The target was the Mss4-like protein from Cryptococcus.

Target sequence: MSQPSQQALLAALAAQSSRPRPATVPYAALGPSQLKSEATSGNSRKLHCPRDGCGSVLLQPGVGVWADLQASVLPDDPSSPFPAPAAPHAVWHVASGPFAFDNIGFSRPDASTTLPPHTPSGSAQGADKGKVKWLICADCDLGPLGWTYEGERDAWLAVERVSYGESK

Starting minibinder sequence: QRERRLEKRYKFFDPNAGPGAVELTVTVGELMELAGSDDDEQLFRAFLAVMREVAAAPPISPDLVERVFARLRALQ

Predicted complex (target, then binder):
Amino acid sequence: MSQPSQQALLAALAAQSSRPRPATVPYAALGPSQLKSEATSGNSRKLHCPRDGCGSVLLQPGVGVWADLQASVLPDDPSSPFPAPAAPHAVWHVASGPFAFDNIGFSRPDASTTLPPHTPSGSAQGADKGKVKWLICADCDLGPLGWTYEGERDAWLAVERVSYGESK
Amino acid sequence: QRERRLEKRYKFFDPNAGPGAVELTVTVGELMELAGSDDDEQLFRAFLAVMREVAAAPPISPDLVERVFARLRALQ
């Protein structure tokens, strides 16, 4: 028996792995009117994983709401692929629950515990919610892109740690 | 659209697990089927059960996956 099924399988795998990535634009290339709706503060564009070669869709347009936090929960970790978060820190607040995400990964608390991030003082109404869980891209594991708290519905994505797709 | 919603998927991971670690991924469709409901609050309770099992049982393993699905079935 020839090997056409093996060659067809290998070709299909190669084609799948070389699919075009969605075209996305980094945060730094966009102005505020290109990021959020003035009426709702919702994300006017799809949010994508920012890793080159990935581009997984994280949120559809309109699902997150822009918020400016006095400080970030995200760790200032020198081994991170991301720069230290700024203060104030802009985020997409996702209040509708985890199913609002198209694709997302959630850490175990132990996975993110080399040192707990500083909980911002003064942002602490509800700061005694459970342990922080880190968000990553479900396809390529890039993160932390944002966070949630154990037992809570809300999640937050750093605006500078995602890339942006089509505006409609 | 309801069909696109059903295909959304959520990964639970242990970044300290070595190569070949078992991956736990659930879709919205799987959660609805296991919970017997498409109500967002019931689905959120099912999702919390998944997160609790993952937090309690390092590393992620086939036994964890079986316990998660057993827990979800028990929510009905």

All structures were computed rather than measured, so every effect on binding is a prediction.

## Mutant 1

E41Y, F44V and F47S: predicted binding deteriorated versus the starting design. The mutations removed an acid and two aromatic rings from binder helix 3. Neither design could be placed reliably on the target, so contacts offered no explanation.

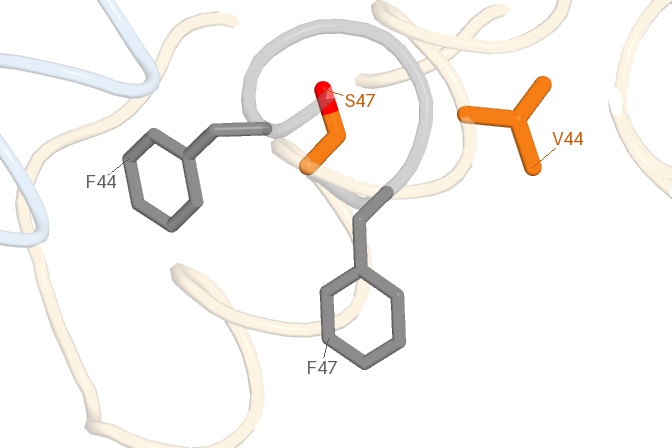
F47S and F44V, with the old binder overlaid on the new pose, old side chains gray and new ones orange; no target residues (blue in other close-ups) are near enough to draw. Throughout, dashed lines are the polar contacts of just the one model drawn; the text follows the consensus of the predictions, so the two can differ.

## Mutant 2

In the K8V variant, the binder's modeled hold was weaker. A charged loop residue became small and hydrophobic, and the binding mode remained uncertain.

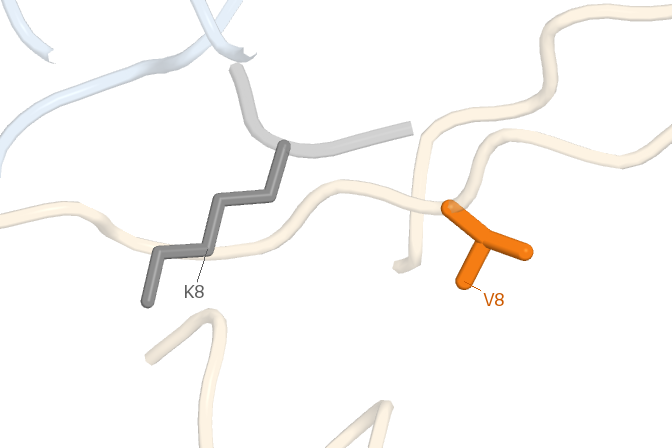
K8V, with the old binder overlaid on the new pose and no target residue within range.

## Mutant 3

With F44L, affinity was expected to decrease. This mutation isolated the loss of one helix 3 ring, but no dependable pose showed why it mattered.

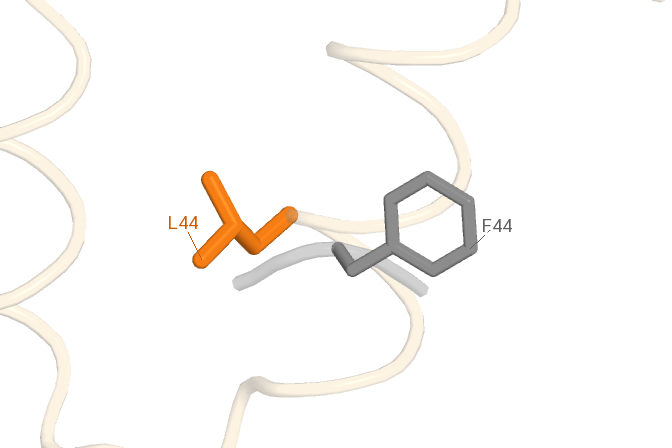
F44L, with the old binder overlaid on the new pose and no target residue nearby.

## Mutant 4

K8F: computed binding declined. An aromatic replacement for binder Lys8 thus also fell short, again without a trustworthy complex to interpret.

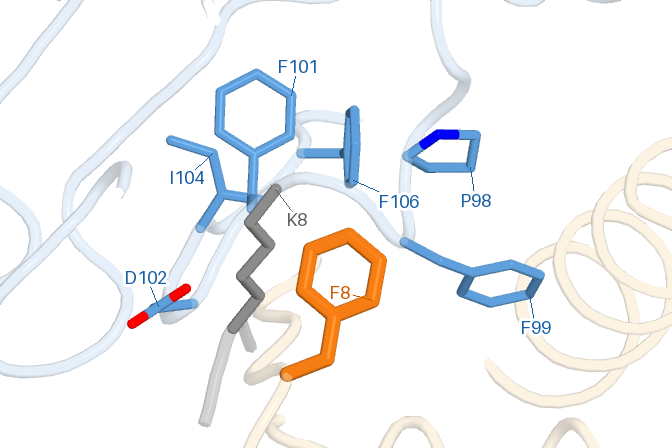
K8F near target Phe99, Phe101 and Asp102, with the old binder overlaid on the new pose.

## Mutant 5

In the variant carrying K8S, L48F and A57M, the predicted hold was essentially unchanged. These two loop mutations and one in helix 3 left the placement unresolved. The starting sequence remained the working design.

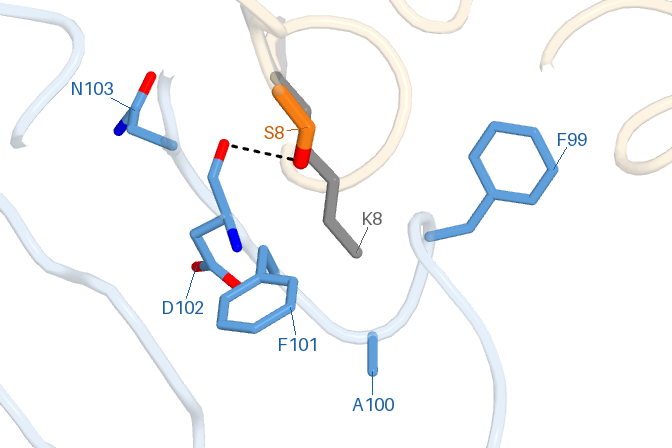
K8S beside target residues Phe99 through Asn103.

## Mutant 6

With E3R and M51E, affinity was expected to increase. A credible pose emerged, in which binder Glu51, on helix 3, packed against target Lys133 and formed a salt bridge that methionine could not make. Arg3, on binder helix 1, had no persistent target contact. The new charge pair plausibly helped anchor the binder, although neither mutation was tested alone. Both entered the working design.

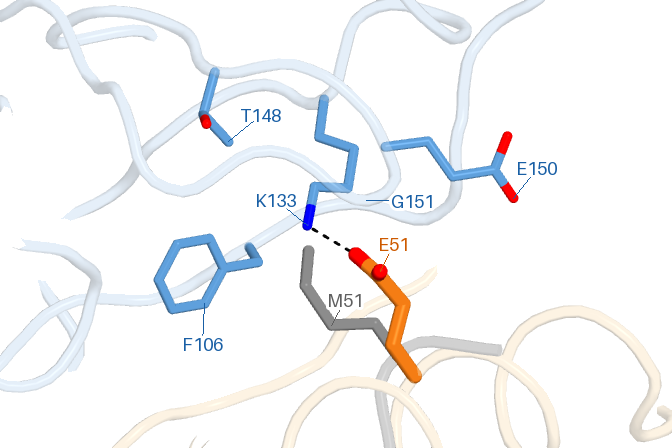
M51E with target Phe106, Lys133 and Glu150.

## Mutant 7

Y10F and F47I: predicted binding deteriorated versus the working design. Tyr10, on binder strand 1, had packed against target Pro98, Phe99, Phe101, Ile104 and Phe106 and hydrogen-bonded to the Phe101 backbone. Phe47, on binder helix 3, had shared Pro98, Phe99 and Phe106. The mutant lost its defined pose. Isoleucine may have covered this hydrophobic patch less well than a ring, but the two effects could not be separated.

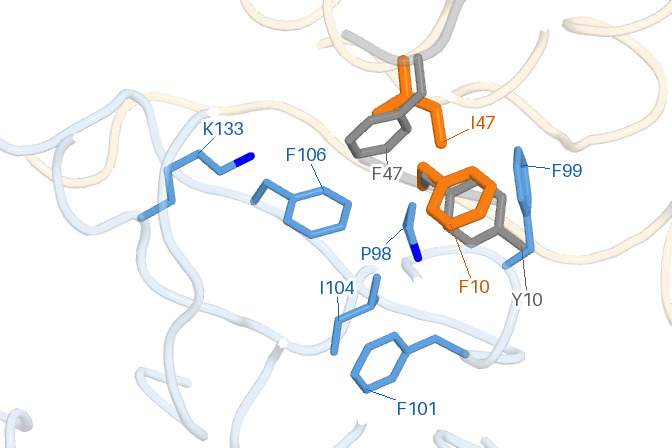
Y10F and F47I with target Pro98, Phe99, Phe101 and Phe106.

## Mutant 8

In the V28L variant, the modeled hold was stronger. Val28, on binder helix 2, had only grazed target Phe99, whereas leucine packed against it. The longer side chain probably buried more of the ring. V28L was carried forward.

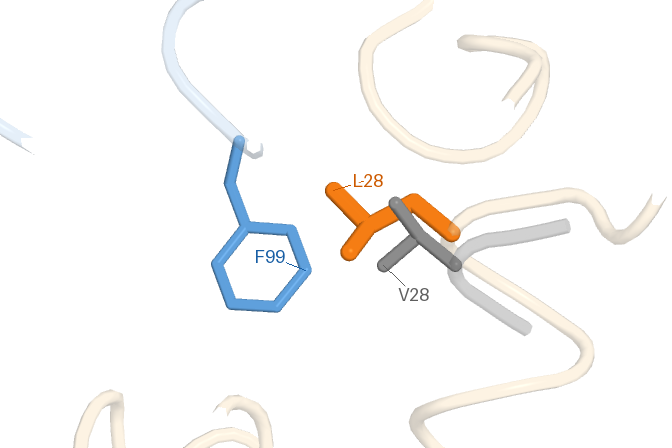
V28L beside target Phe99.

## Mutant 9

With R9Y and F47L, expected affinity fell sharply. Arg9, on binder strand 1, had made backbone hydrogen bonds to target Asp102 and Ile104 and a salt bridge to Asp139. The mutant gave up both that charge and the Phe47 ring, and could no longer be positioned reliably. Either loss could have been responsible.

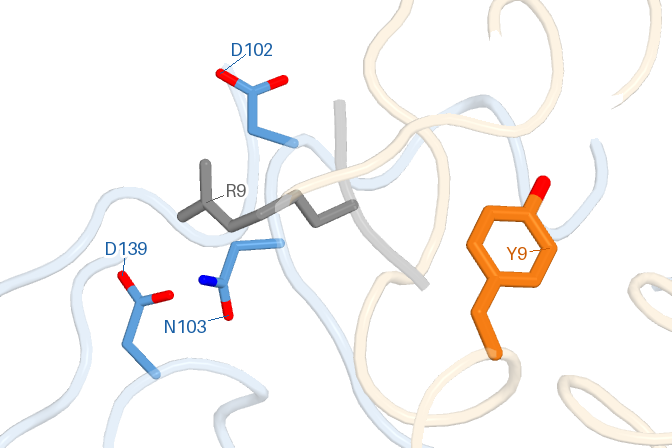
R9Y near target Asp102, Asn103 and Asp139, with the variant overlaid on the earlier pose.

## Mutant 10

R9K and L43V: computed binding held about steady. Binder Lys9 preserved the backbone bonds and the salt bridge to target Asp139, and added packing against Asn103 and Ala138. Val43, on binder helix 3, contacted target Phe99 as leucine had. Both mutations conserved the existing chemistry, and neither was adopted from this mutant.

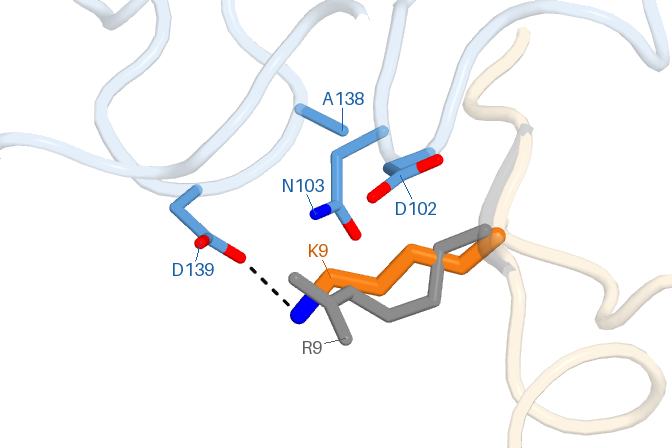
R9K with target Asp102, Asn103, Ala138 and Asp139.

## Mutant 11

In the variant combining F44L and E51D, the predicted hold was much weaker. Binder Phe44 had rested against target Pro98 and Arg153, and binder Glu51 had paired with target Lys133. No reliable pose survived. Leucine lacks a flat face to lay against proline and arginine, and the shorter aspartate may have struggled to reach the lysine. F44L had also been unfavorable alone, but the share due to E51D was unknown.

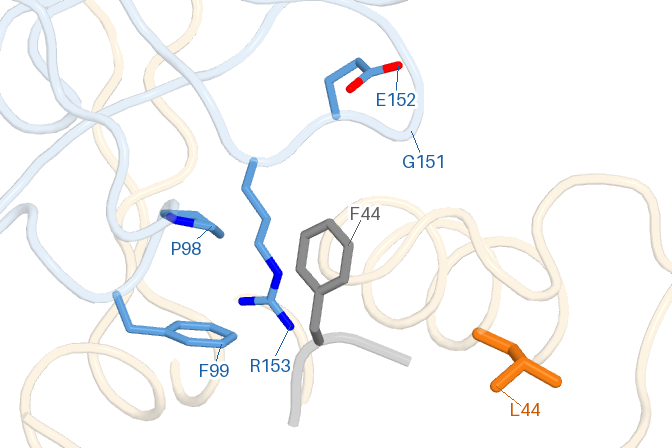
F44L near target Pro98 and Arg153, with the variant overlaid on the earlier pose.

## Mutant 12

With R9K, R45E and V50I, affinity was expected to rise. Binder Lys9 again kept arginine's bonds and added packing against target Asn103 and Ala138. Helix 3 positions 45 and 50 had no lasting target contact before or after. Elsewhere, binder Phe13, Glu51 and Val54 gained packing against target Gly105, Glu150 and Arg108, respectively, while binder Tyr10 lost Pro98. Because R9K had brought no gain alongside L43V, an indirect contribution from helix 3 was possible. All three mutations were retained.

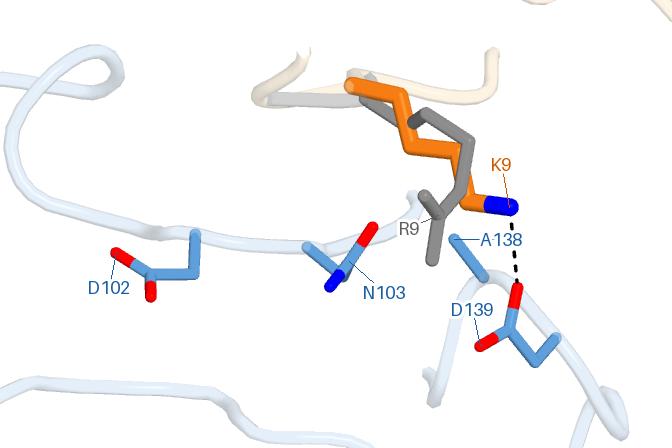
R9K among target Asp102, Asn103, Ala138 and Asp139.

## Mutant 13

Y10F and V65K: predicted binding improved over the working design. Binder Phe10 kept target Phe99 and Phe106 and regained Pro98, but lost Ile104 and Phe101, including the hydrogen bond. Position 65, on helix 4, remained out of steady contact. Binder Lys8 gained packing against target Phe101 but lost its salt bridge to Asp102. Binder Lys11 and Phe13 lost a hydrogen bond to target Ala138 and packing against Gly105, respectively.

These contacts did not clearly explain the gain. The tyrosine hydroxyl nevertheless appeared dispensable, pointing to F47I as the likelier liability in mutant 7. Both mutations joined the working design.

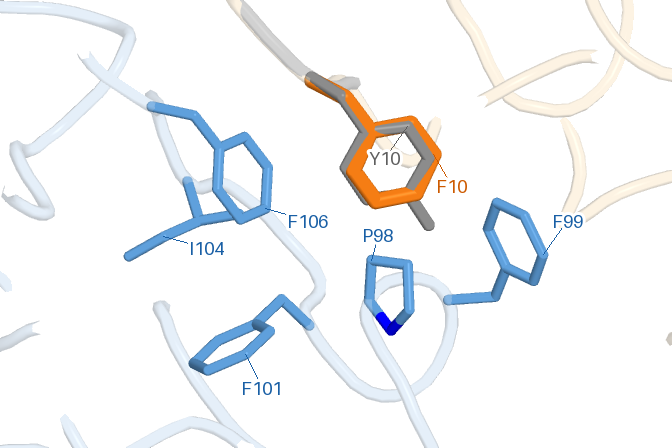
Y10F with target Pro98, Phe99, Phe101, Ile104 and Phe106.

## Mutant 14

In the variant with K8R and A55P, the modeled hold was weaker. Binder Arg8 kept lysine's hydrogen bond to the target Phe99 backbone and its packing against Phe101 and Asp102, and added a salt bridge to Asp102. Binder position 55 only brushed target Arg108 in both designs.

Binder Phe10 exchanged target Pro98 and Phe106 for Ile104, and binder Ala57 lost its backbone hydrogen bond to Arg108. Binder Lys11 and Pro15 gained contacts with target Ala138 and Arg108, respectively. Proline, which cannot donate a backbone hydrogen bond, may have distorted the end of helix 3, although its effect was not isolated.

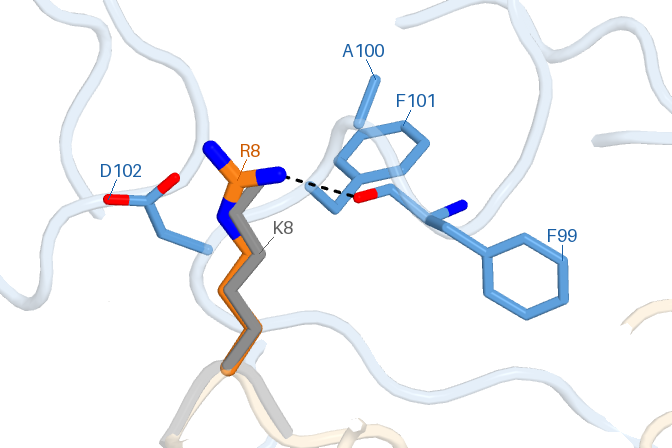
K8R beside target Phe99, Ala100, Phe101 and Asp102.

## Mutant 15

With K8L, K9N and F10L, expected affinity dropped steeply. Binder Leu8 still packed against target Phe101 and Asp102 but lost the hydrogen bond to Phe99. Binder Asn9 kept only the backbone pairing with target Ile104, forfeiting the Asp139 salt bridge, and binder Leu10 reached only Phe99. New contacts from binder Glu51 to target Glu150 and Gly151, and from binder Ala55 to Pro109, evidently did not compensate.

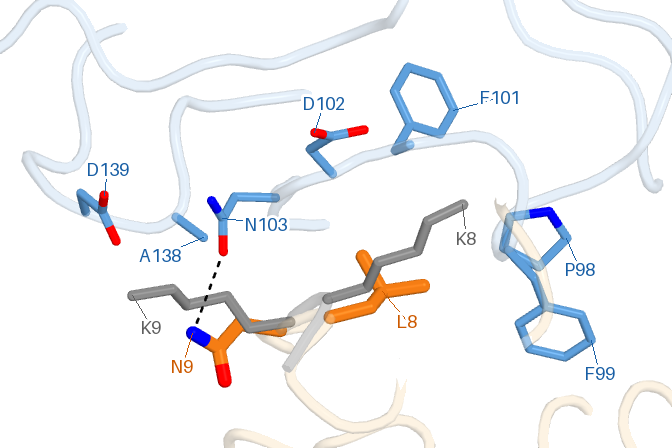
K9N and K8L with target Phe99, Phe101, Asp102 and Asp139.

## Design preferences

Mutant 13 was the best design overall, carrying E3R, R9K, Y10F, V28L, R45E, V50I, M51E and V65K. It had a confidently modeled interface and was predicted to bind far better than the starting design.

Final sequence: QRRRRLEKKFKFFDPNAGPGAVELTVTLGELMELAGSDDDEQLFEAFLAIEREVAAAPPISPDLKERVFARLRALQ

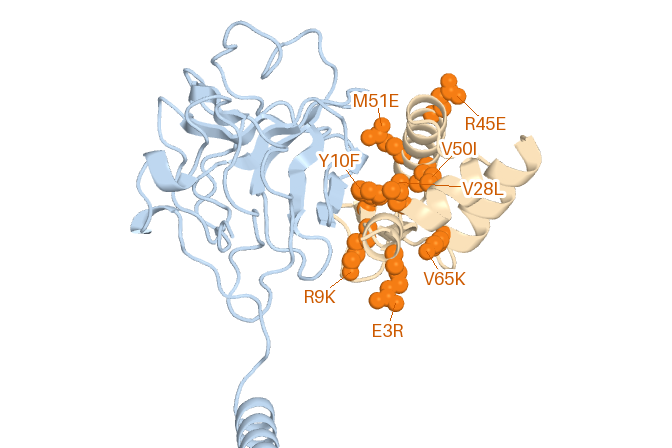
The final complex, with the target pale blue, the binder pale orange and side chains that differ from the start shown as orange spheres.

The predictions favored a binder that paired with the target's strand and covered the adjoining hydrophobic patch. Binder Lys9, Lys11 and Phe13 made backbone hydrogen bonds along target Asp102 to Arg108. Aromatic rings at binder positions 10 and 47 covered target Pro98, Phe99 and Phe106, while Phe44 met Pro98 and Arg153. Leucine outperformed valine at position 28, joining binder Leu31 and Leu43 around target Phe99.

Around this core, the models favored complementary charges: lysine or arginine at binder position 9 for target Asp139, and glutamate at 51 for Lys133. No replacement improved on binder Lys8. Binder Lys11, Asp14 and Asp40 formed salt bridges with target Asp141, Arg108 and Arg153, respectively, but were never varied. Also untested were two like-charge pairs, binder Arg4 near target Lys46 and binder Glu23 near target Asp141.

The predictions argued against replacing the rings at binder positions 10, 44 and 47 with aliphatic side chains, neutralizing position 9, shortening Glu51 or placing proline at 55. Of these, only the loss at position 44 was tested alone.